# Exploring a nanobody's interface with primosomal replication protein N

The target is primosomal replication protein N from Motilimonas.

Target sequence: MTENCLLLTGELINAPKLSKSPAGVVHCKFKLKHESRQTEAKYTRQCFCIMPVVVTGDIASQITEQIDKGSNIKVSGFLTSHKTQSGHGELVLHAQYIEKLF

Starting nanobody, numbered sequentially rather than by an antibody scheme: QVQLVESGGGLVQAGGSLRLSCAVSGRTIKPAAMGWFRQAPGKEREFVATIRWGGSSTLYADSVKGRFTISRDTAKNMVFLQMNSLKIEDTALYYCAVEVGFRASLTRSPEDYDYWGQGTQVTVSS

Here is the predicted structure of the unmutated complex.
């Protein structure tokens, strides 16, 4: 077993998009904006990232009914690279857990 | 805050049936999943069944599969457990639990459930 787990909180910058794979598996895609200040070597570092997220399977439909652009969520899952239109890899967070934050 | 209230427990003879109910009240909350757990005296809390709220997916403990059926009424924020062919070993305090986070797979783990009821006693006699 090889560890691959990311936990991230952030705000959706776009409405979730439902789609289906050729195999009929439902997916939901959106981007998550994260901003925070972290301690690194006794200094404060401002952190910013926009993380592409994909949700697969039964929960994809549930989550699109519950979150929208501007929602704040906590996501955990695993990272893998997806080929972009340019042919370069882009990291995508495959969600295994999503919780709404108020 | 969030309250879960179980009902429908009681005394029943072996081979009999009971239907448990659990209502979610207090704050308005939409569960991601709801489940039933049970605990006999001196034993650890044991998974019984769970159901995904936004779909039809269910998961049962092997010991109850084929005898118990979990269902829900999303309009009333209720979950139910139909217990048939009850055995003496089904005697326990039955807890309703809510998972608010959306997980890719249904979970048997008590630590993954966020809110719990106080339980309703089920006693099966010979």
């Amino acid at each position: 077993m090889t560890e691959n787990c990311l936990l991230l909180t952030g705000e959706l910058i776009n409405a979730p998009k439902l789609s289906k794979s050729p195999a009929g598996v439902v997916h939901c895609k959106f981007k998550l904006k994260h901003e925070s200040r972290q301690t690194e070597a006794k200094y404060t570092r401002q952190c910013f990232c926009i993380m592409p997220v994909v949700v697969t399977g039964d929960i994809a439909s549930q989550i699109t009914e519950q979150i929208d652009k501007g929602s704040n969520i906590k996501v955990s899952g695993f990272l893998t690279s997806h080929k972009t239109q340019s042919g370069h890899g882009e990291l995508v967070l495959h969600a295994q857990y999503i919780e709404k934050l108020f | 805050q969030v309250q879960l209230v179980e009902s429908g427990g009681g005394l029943v003879q072996a081979g009999g049936s009971l239907r448990l109910s659990c209502a979610v009240s207090g704050r308005t909350i939409k569960p991601a999943a709801m489940g039933w757990f049970r605990q006999a005296p001196g034993k650890e809390r044991e998974f019984v069944a769970t159901i995904r709220w936004g779909g039809s997916s269910t998961l049962y403990a092997d010991s109850v599969k084929g005898r118990f059926t979990i269902s829900r009424d999303t309009a009333k924020n209720m979950v139910f457990l139909q217990m048939n062919s009850l055995k003496i070993e089904d005697t326990a305090l039955y807890y309703c639990a809510v998972e608010v986070g959306f997980r890719a797979s249904l979970t048997r783990s008590p630590e993954d459930y966020d809110y719990w009821g106080q339980g309703t006693q089920v006693t099966v006699s010979s």

All structures and binding effects here are computational predictions, not experimental measurements.

## 1. What does G101R do in CDR3?

G101R is predicted to be very harmful. The binder's original glycine lies lightly against Y97, I98 and E99 on a target strand, and with arginine there, the nanobody can no longer be placed reliably. A positive charge near the target's E99 looks attractive on paper, but such a long side chain may not fit. The starting design remains the parent sequence.

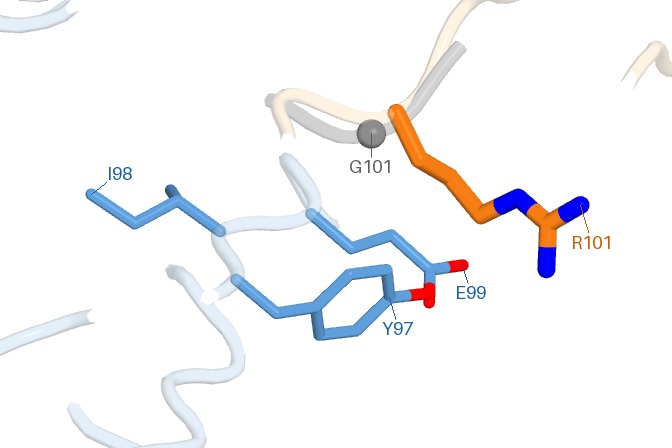
G101R beside target Y97, I98 and E99, with the old side chain in gray, the new one in orange and target residues in blue. In every panel, a dashed line is a polar contact in that particular model; the text follows the consensus of the predictions, so the two can differ.

## 2. How does W53L fare in CDR2?

The W53L variant is a better predicted binder and becomes the parent sequence. Leucine, like tryptophan, only grazes Q62 on a target helix. The difference appears next door, where the binder's R52 gains contact with target D58 and a hydrogen bond to Q62. A smaller neighbour may let the arginine settle against the helix.

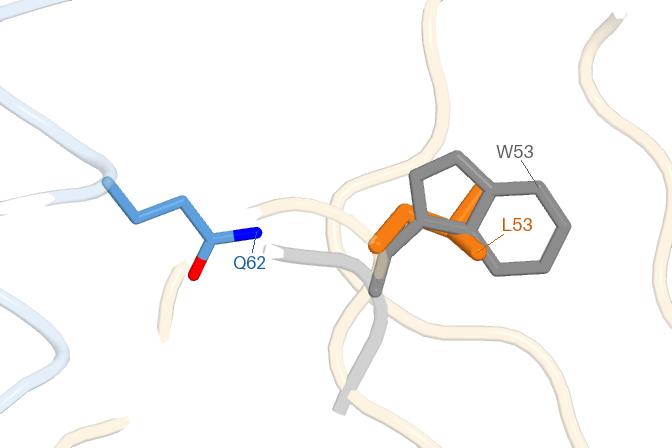
W53L next to target Q62.

## 3. What happens when G54L adds a side chain to CDR2?

G54L is predicted to destabilize the complex and is dropped. Where glycine only brushes the target's Q62, leucine rests against Q62 and Q66 and forms a backbone hydrogen bond with Q62. The binder's V100 also reaches target E99.

However, binder K30 loses contact with target Q66, binder A32 loses its backbone hydrogen bond to Q62, and binder R52 no longer rests on D58. These losses appear to outweigh the gains.

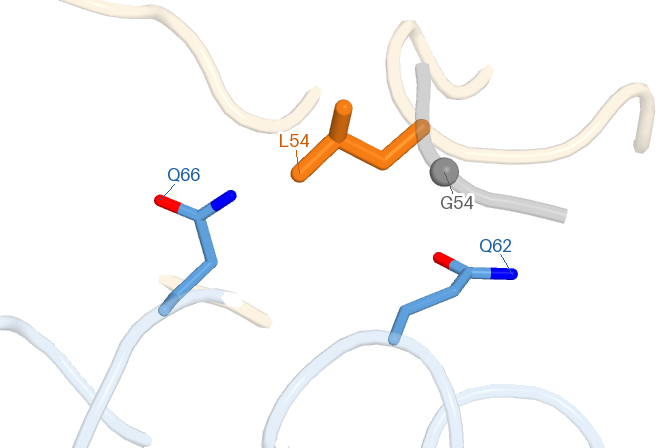
G54L with target Q62 and Q66.

## 4. What is the effect of R52H/R103V/A104Y?

This combination, spanning CDR2 and CDR3, gives a far poorer predicted binder and is discarded. In the parent sequence, R52 lies against the target's D58, I59 and Q62, R103 leans on target Y97, and A104 pairs backbone to backbone with target Q96. The variant has no dependable binding arrangement. Shortening either arginine or enlarging the alanine could be responsible.

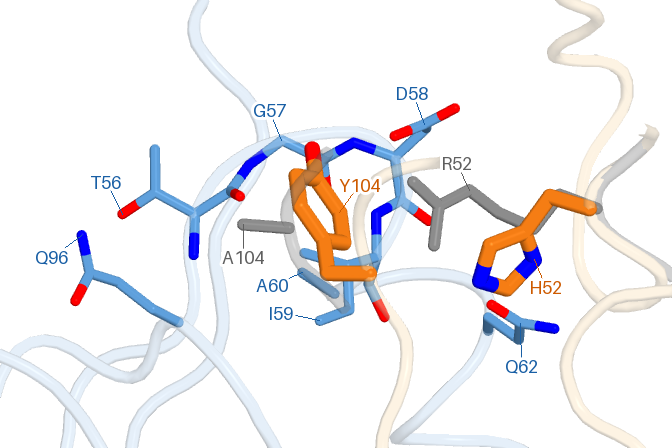
A104Y and R52H, overlaid on the parent complex near target D58, I59, Q62 and Q96.

## 5. How does a polar side chain, G54T, compare?

G54T is predicted to be harmful, so glycine stays. Threonine turns a faint contact with the target's Q62 into close packing and hydrogen bonding, yet the binder's K30, A32 and R52 lose the same interactions as with leucine. Since a polar and a nonpolar residue carry the same cost, this loop probably depends on glycine's small size or backbone freedom.

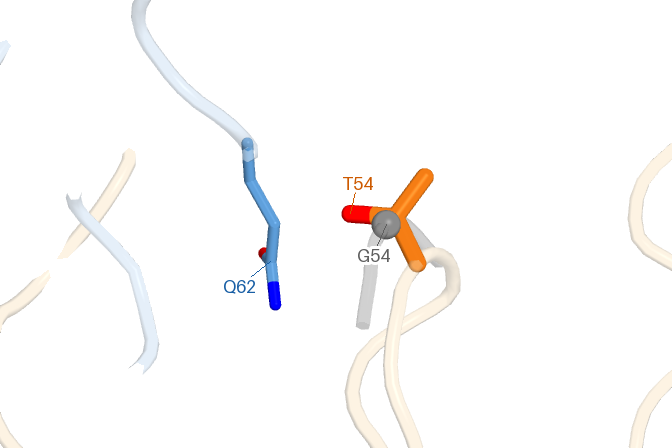
G54T beside target Q62.

## 6. What difference does the hydroxyl of F102Y make?

F102Y is predicted to stabilize the complex and joins the parent sequence. Both rings at this CDR3 position sit between the target's helix (I59, Q62, I63 and Q66) and its strand residue I98, and both residues pair with the I98 backbone. Tyrosine gains no hydrogen bond here and loses contact with target K100, so the contacts do not explain the improvement. Its hydroxyl may suit a site that mixes isoleucines with polar glutamines.

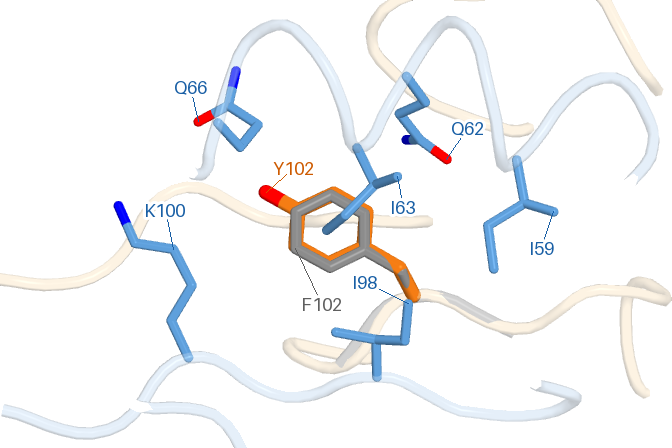
F102Y among target I59, Q62, I63, Q66, I98 and K100.

## 7. What comes of G101N/T107S in CDR3?

Together, G101N/T107S are predicted to be helpful, and both are carried forward. In place of glycine's light touch, asparagine hydrogen-bonds to the target's Y97 and fits against Y97 and E99. Over in CDR2, the binder's S56 and S57 gain backbone hydrogen bonds to target D58.

A compact amide may fit along the strand where arginine apparently does not. Binder position 107 has no lasting target contact before or after, but an indirect contribution cannot be excluded.

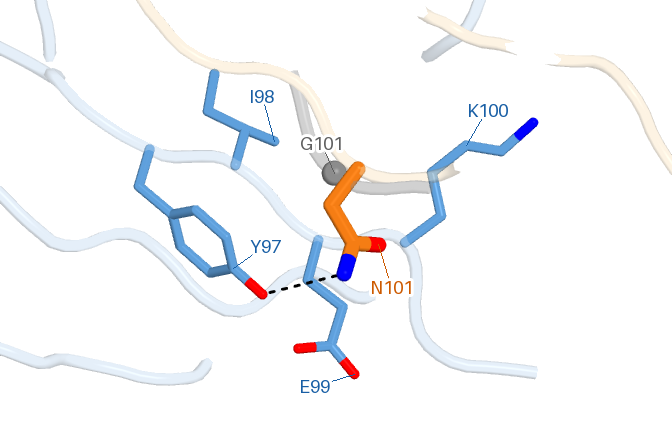
G101N alongside target Y97, I98, E99 and K100.

## 8. How does K30S/L53F/S105E, one change per CDR, play out?

The result is a better predicted binder, and all three changes enter the parent sequence. Locally, little differs: binder position 30 still skims target Q66, position 53 keeps the backbone hydrogen bond it now has with target Q62, and position 105 makes no consistent contact. The new interaction is a hydrogen bond from the binder's Y102 to Q66. The loops may have shifted subtly, though no single change can take the credit.

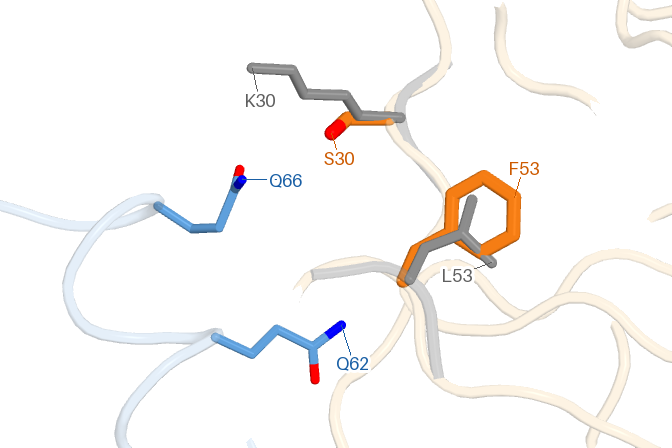
L53F and K30S with target Q62 and Q66.

## 9. What does R52K/A104Y do?

R52K/A104Y is predicted to destabilize the complex severely and is not kept. No trustworthy bound arrangement emerges. In the parent sequence, R52 forms a salt bridge with target D58 and a hydrogen bond to Q62, and lysine keeps the charge without arginine's broad hydrogen-bonding group. Equally, tyrosine may be too bulky where the binder's A104 meets target Q96. A104Y also appears in variant 4, so lysine cannot be singled out.

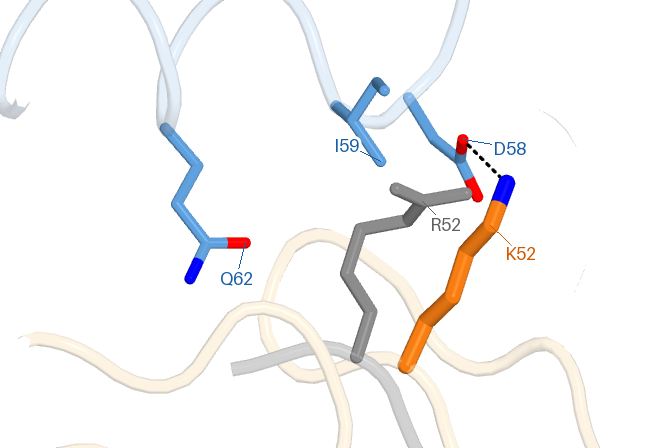
R52K near target D58, I59 and Q62.

## 10. How does CDR3 respond to Y102I/A104N?

This pair makes a much poorer predicted binder and is set aside. Isoleucine keeps the backbone pairing with target I98 and reaches I67, but gives up tyrosine's packing against Q66, I98 and K100 and its hydrogen bond to Q66. Asparagine preserves alanine's contacts with target Q96.

New backbone hydrogen bonds from the binder's S30, P31 and F53 do not rescue the variant. The missing ring is a plausible cause, although A104N may contribute.

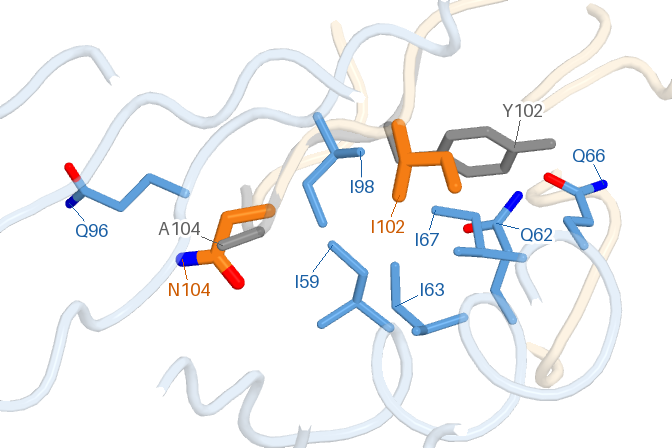
Y102I and A104N with target I59, Q62, I63, Q66, I67, Q96 and I98.

## 11. Where does S56T/Y102H lead?

S56T/Y102H is predicted to be strongly harmful, leaving the parent sequence as it is. Threonine retains serine's backbone hydrogen bond to target D58. Histidine still meets the target's I59, Q62 and I63 and pairs with the I98 backbone, but loses the same packing and hydrogen bond as isoleucine. Its smaller, more polar ring may fill the site poorly, though the threonine's role is not separated out.

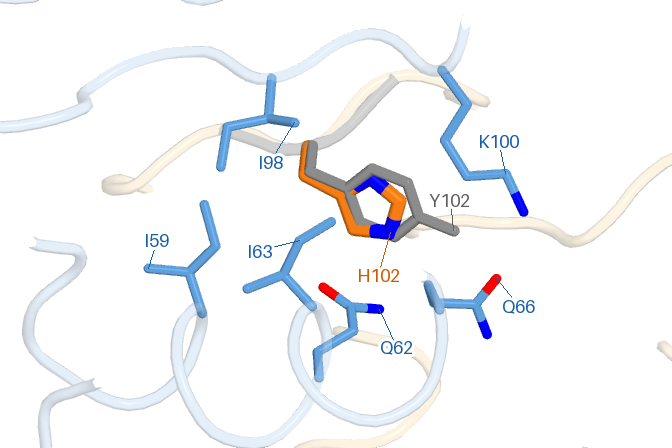
Y102H among target I59, Q62, I63, Q66, I98 and K100.

## 12. What does P31A do in CDR1?

P31A is predicted to be harmless, with no clear benefit, so the parent sequence keeps proline. Proline only just reaches the target's Q62, and alanine makes no persistent contact. Neither the ring nor its rigidity seems to matter much at this edge of the interface.

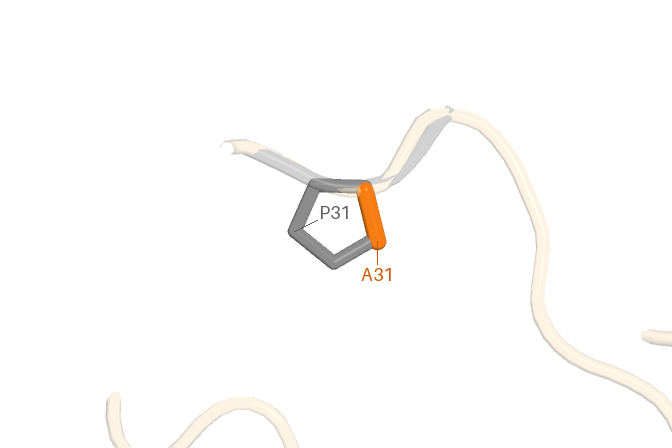
P31A, with no target residue close enough to be drawn.

## 13. What follows from R52S/R103I?

Replacing both arginines is predicted to destabilize the complex greatly, and the variant is dropped. It has no convincing placement on the target. Serine cannot reproduce the salt bridge from binder R52 to target D58, and branched isoleucine may not lie against target Y97 as R103 does. Either loss could matter.

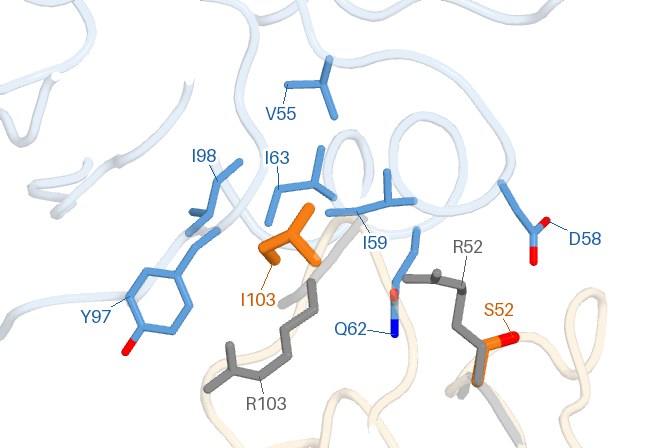
R103I and R52S, overlaid on the parent complex near target D58, I59, Q62, Y97 and I98.

## 14. What if F53W/N101G/Y102F restores three starting residues?

The variant is a poorer predicted binder and is not adopted. Tryptophan keeps the backbone hydrogen bond to target Q62, but glycine loses the hydrogen bond to target Y97, and phenylalanine loses the one to Q66 along with the K100 contact.

Target D58 also loses its salt bridge with the binder's R52 and its backbone hydrogen bonds with S56 and S57. Those hydrogen bonds arrived with the CDR3 changes of variant 7, which suggests that the two loops influence each other's fit.

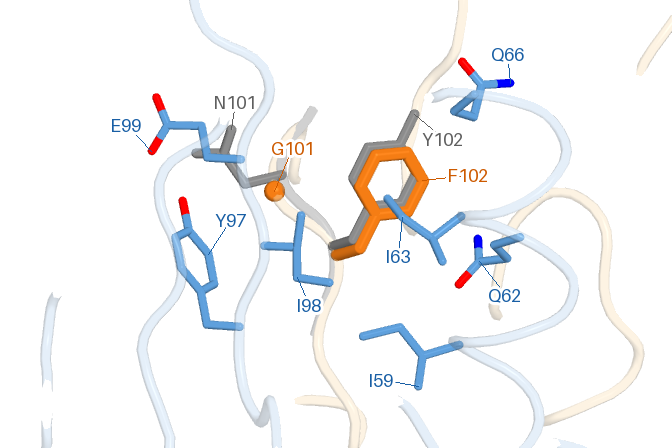
Y102F and N101G with target I59, Q62, I63, Q66, Y97, I98 and E99.

## 15. How does G54S/G55R/A104P affect the complex?

These changes are predicted to be highly harmful, and none is kept. The nanobody sits differently: its residue 54 leaves target Q62 to hydrogen-bond with Q96, residue 55 loses its slight contact with target D58, and residue 104 moves from Q96 to the target's T2 and E3. Proline has no backbone NH and could disrupt the pairing with Q96, while replacing both glycines could reshape CDR2.

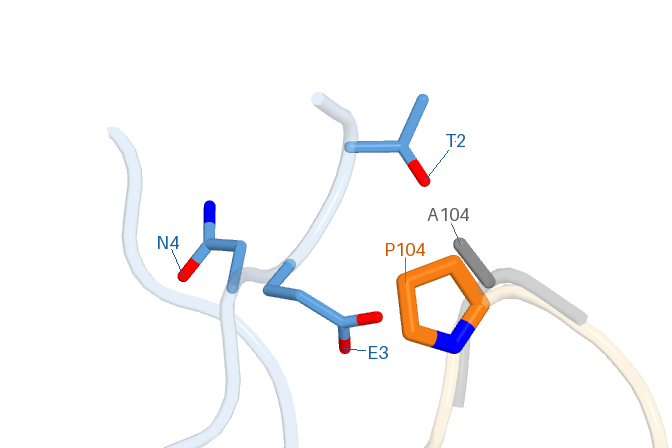
A104P near target T2, E3 and N4, with the parent binder overlaid on the variant's placement.

## 16. What happens with Y102K?

Y102K alone yields a far poorer predicted binder, so tyrosine stays. Tyrosine spans the target's helix and strand, whereas the lysine variant cannot be positioned with any certainty. The likely problem is trading a broad ring for a flexible, charged chain among the target's nonpolar I59, I63 and I98.

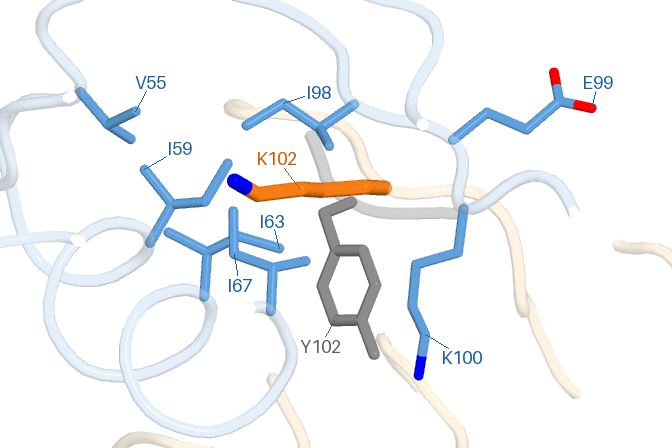
Y102K, overlaid on the parent complex near target I59, I63, I67, I98 and K100.

## 17. What does G55F/S56T do in CDR2?

G55F/S56T is predicted to destabilize the complex substantially and is discarded. Phenylalanine covers the target's D58, S61 and Q62, where glycine only brushes D58. But binder positions 56 and 57 lose their backbone hydrogen bonds to D58, and binder R52 loses its salt bridge and its contact with target I59. Added bulk from either change may disturb this polar network.

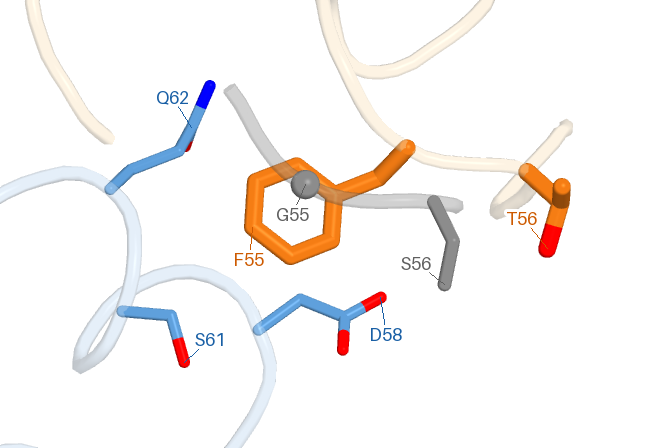
G55F and S56T beside target D58, S61 and Q62.

## What does this target want from a binder?

The best design is variant 8, a far better predicted binder than the starting nanobody. It carries K30S/W53F/G101N/F102Y/S105E/T107S.

Final sequence: QVQLVESGGGLVQAGGSLRLSCAVSGRTISPAAMGWFRQAPGKEREFVATIRFGGSSTLYADSVKGRFTISRDTAKNMVFLQMNSLKIEDTALYYCAVEVNYRAELSRSPEDYDYWGQGTQVTVSS

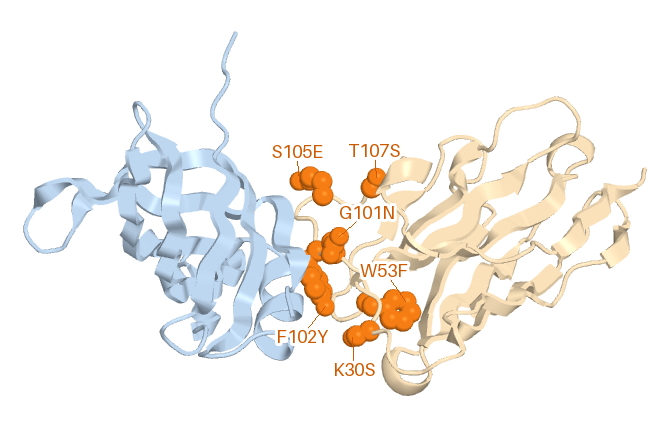
The final complex, with the target in pale blue, the binder in pale orange and side chains that differ from the start as orange spheres.

The predictions favor a large aromatic residue at binder position 102, between the target's helix and strand. Tyrosine does better than phenylalanine and lysine far worse, while isoleucine and histidine appear only in much poorer combinations. Around that ring, CDR3 follows the target strand: a compact, polar N101 and a long R103 meet target Y97, and the backbones of Y102 and a small A104 pair with target I98 and Q96.

At the helix, the predictions favor a polar CDR2 network, with binder R52 bridging target D58 and Q62, and binder S56 and S57 hydrogen-bonding to D58. Leucine or phenylalanine suits position 53, and glycine is preferred at 54 and probably 55.

The binder changes to avoid are arginine at 101, loss of the large ring at 102 and added bulk at the CDR2 glycines, where new contacts come at the expense of existing ones. Replacing R52, R103 or A104 also looks risky: every such variant is a far poorer predicted binder, although none of these positions is tested alone.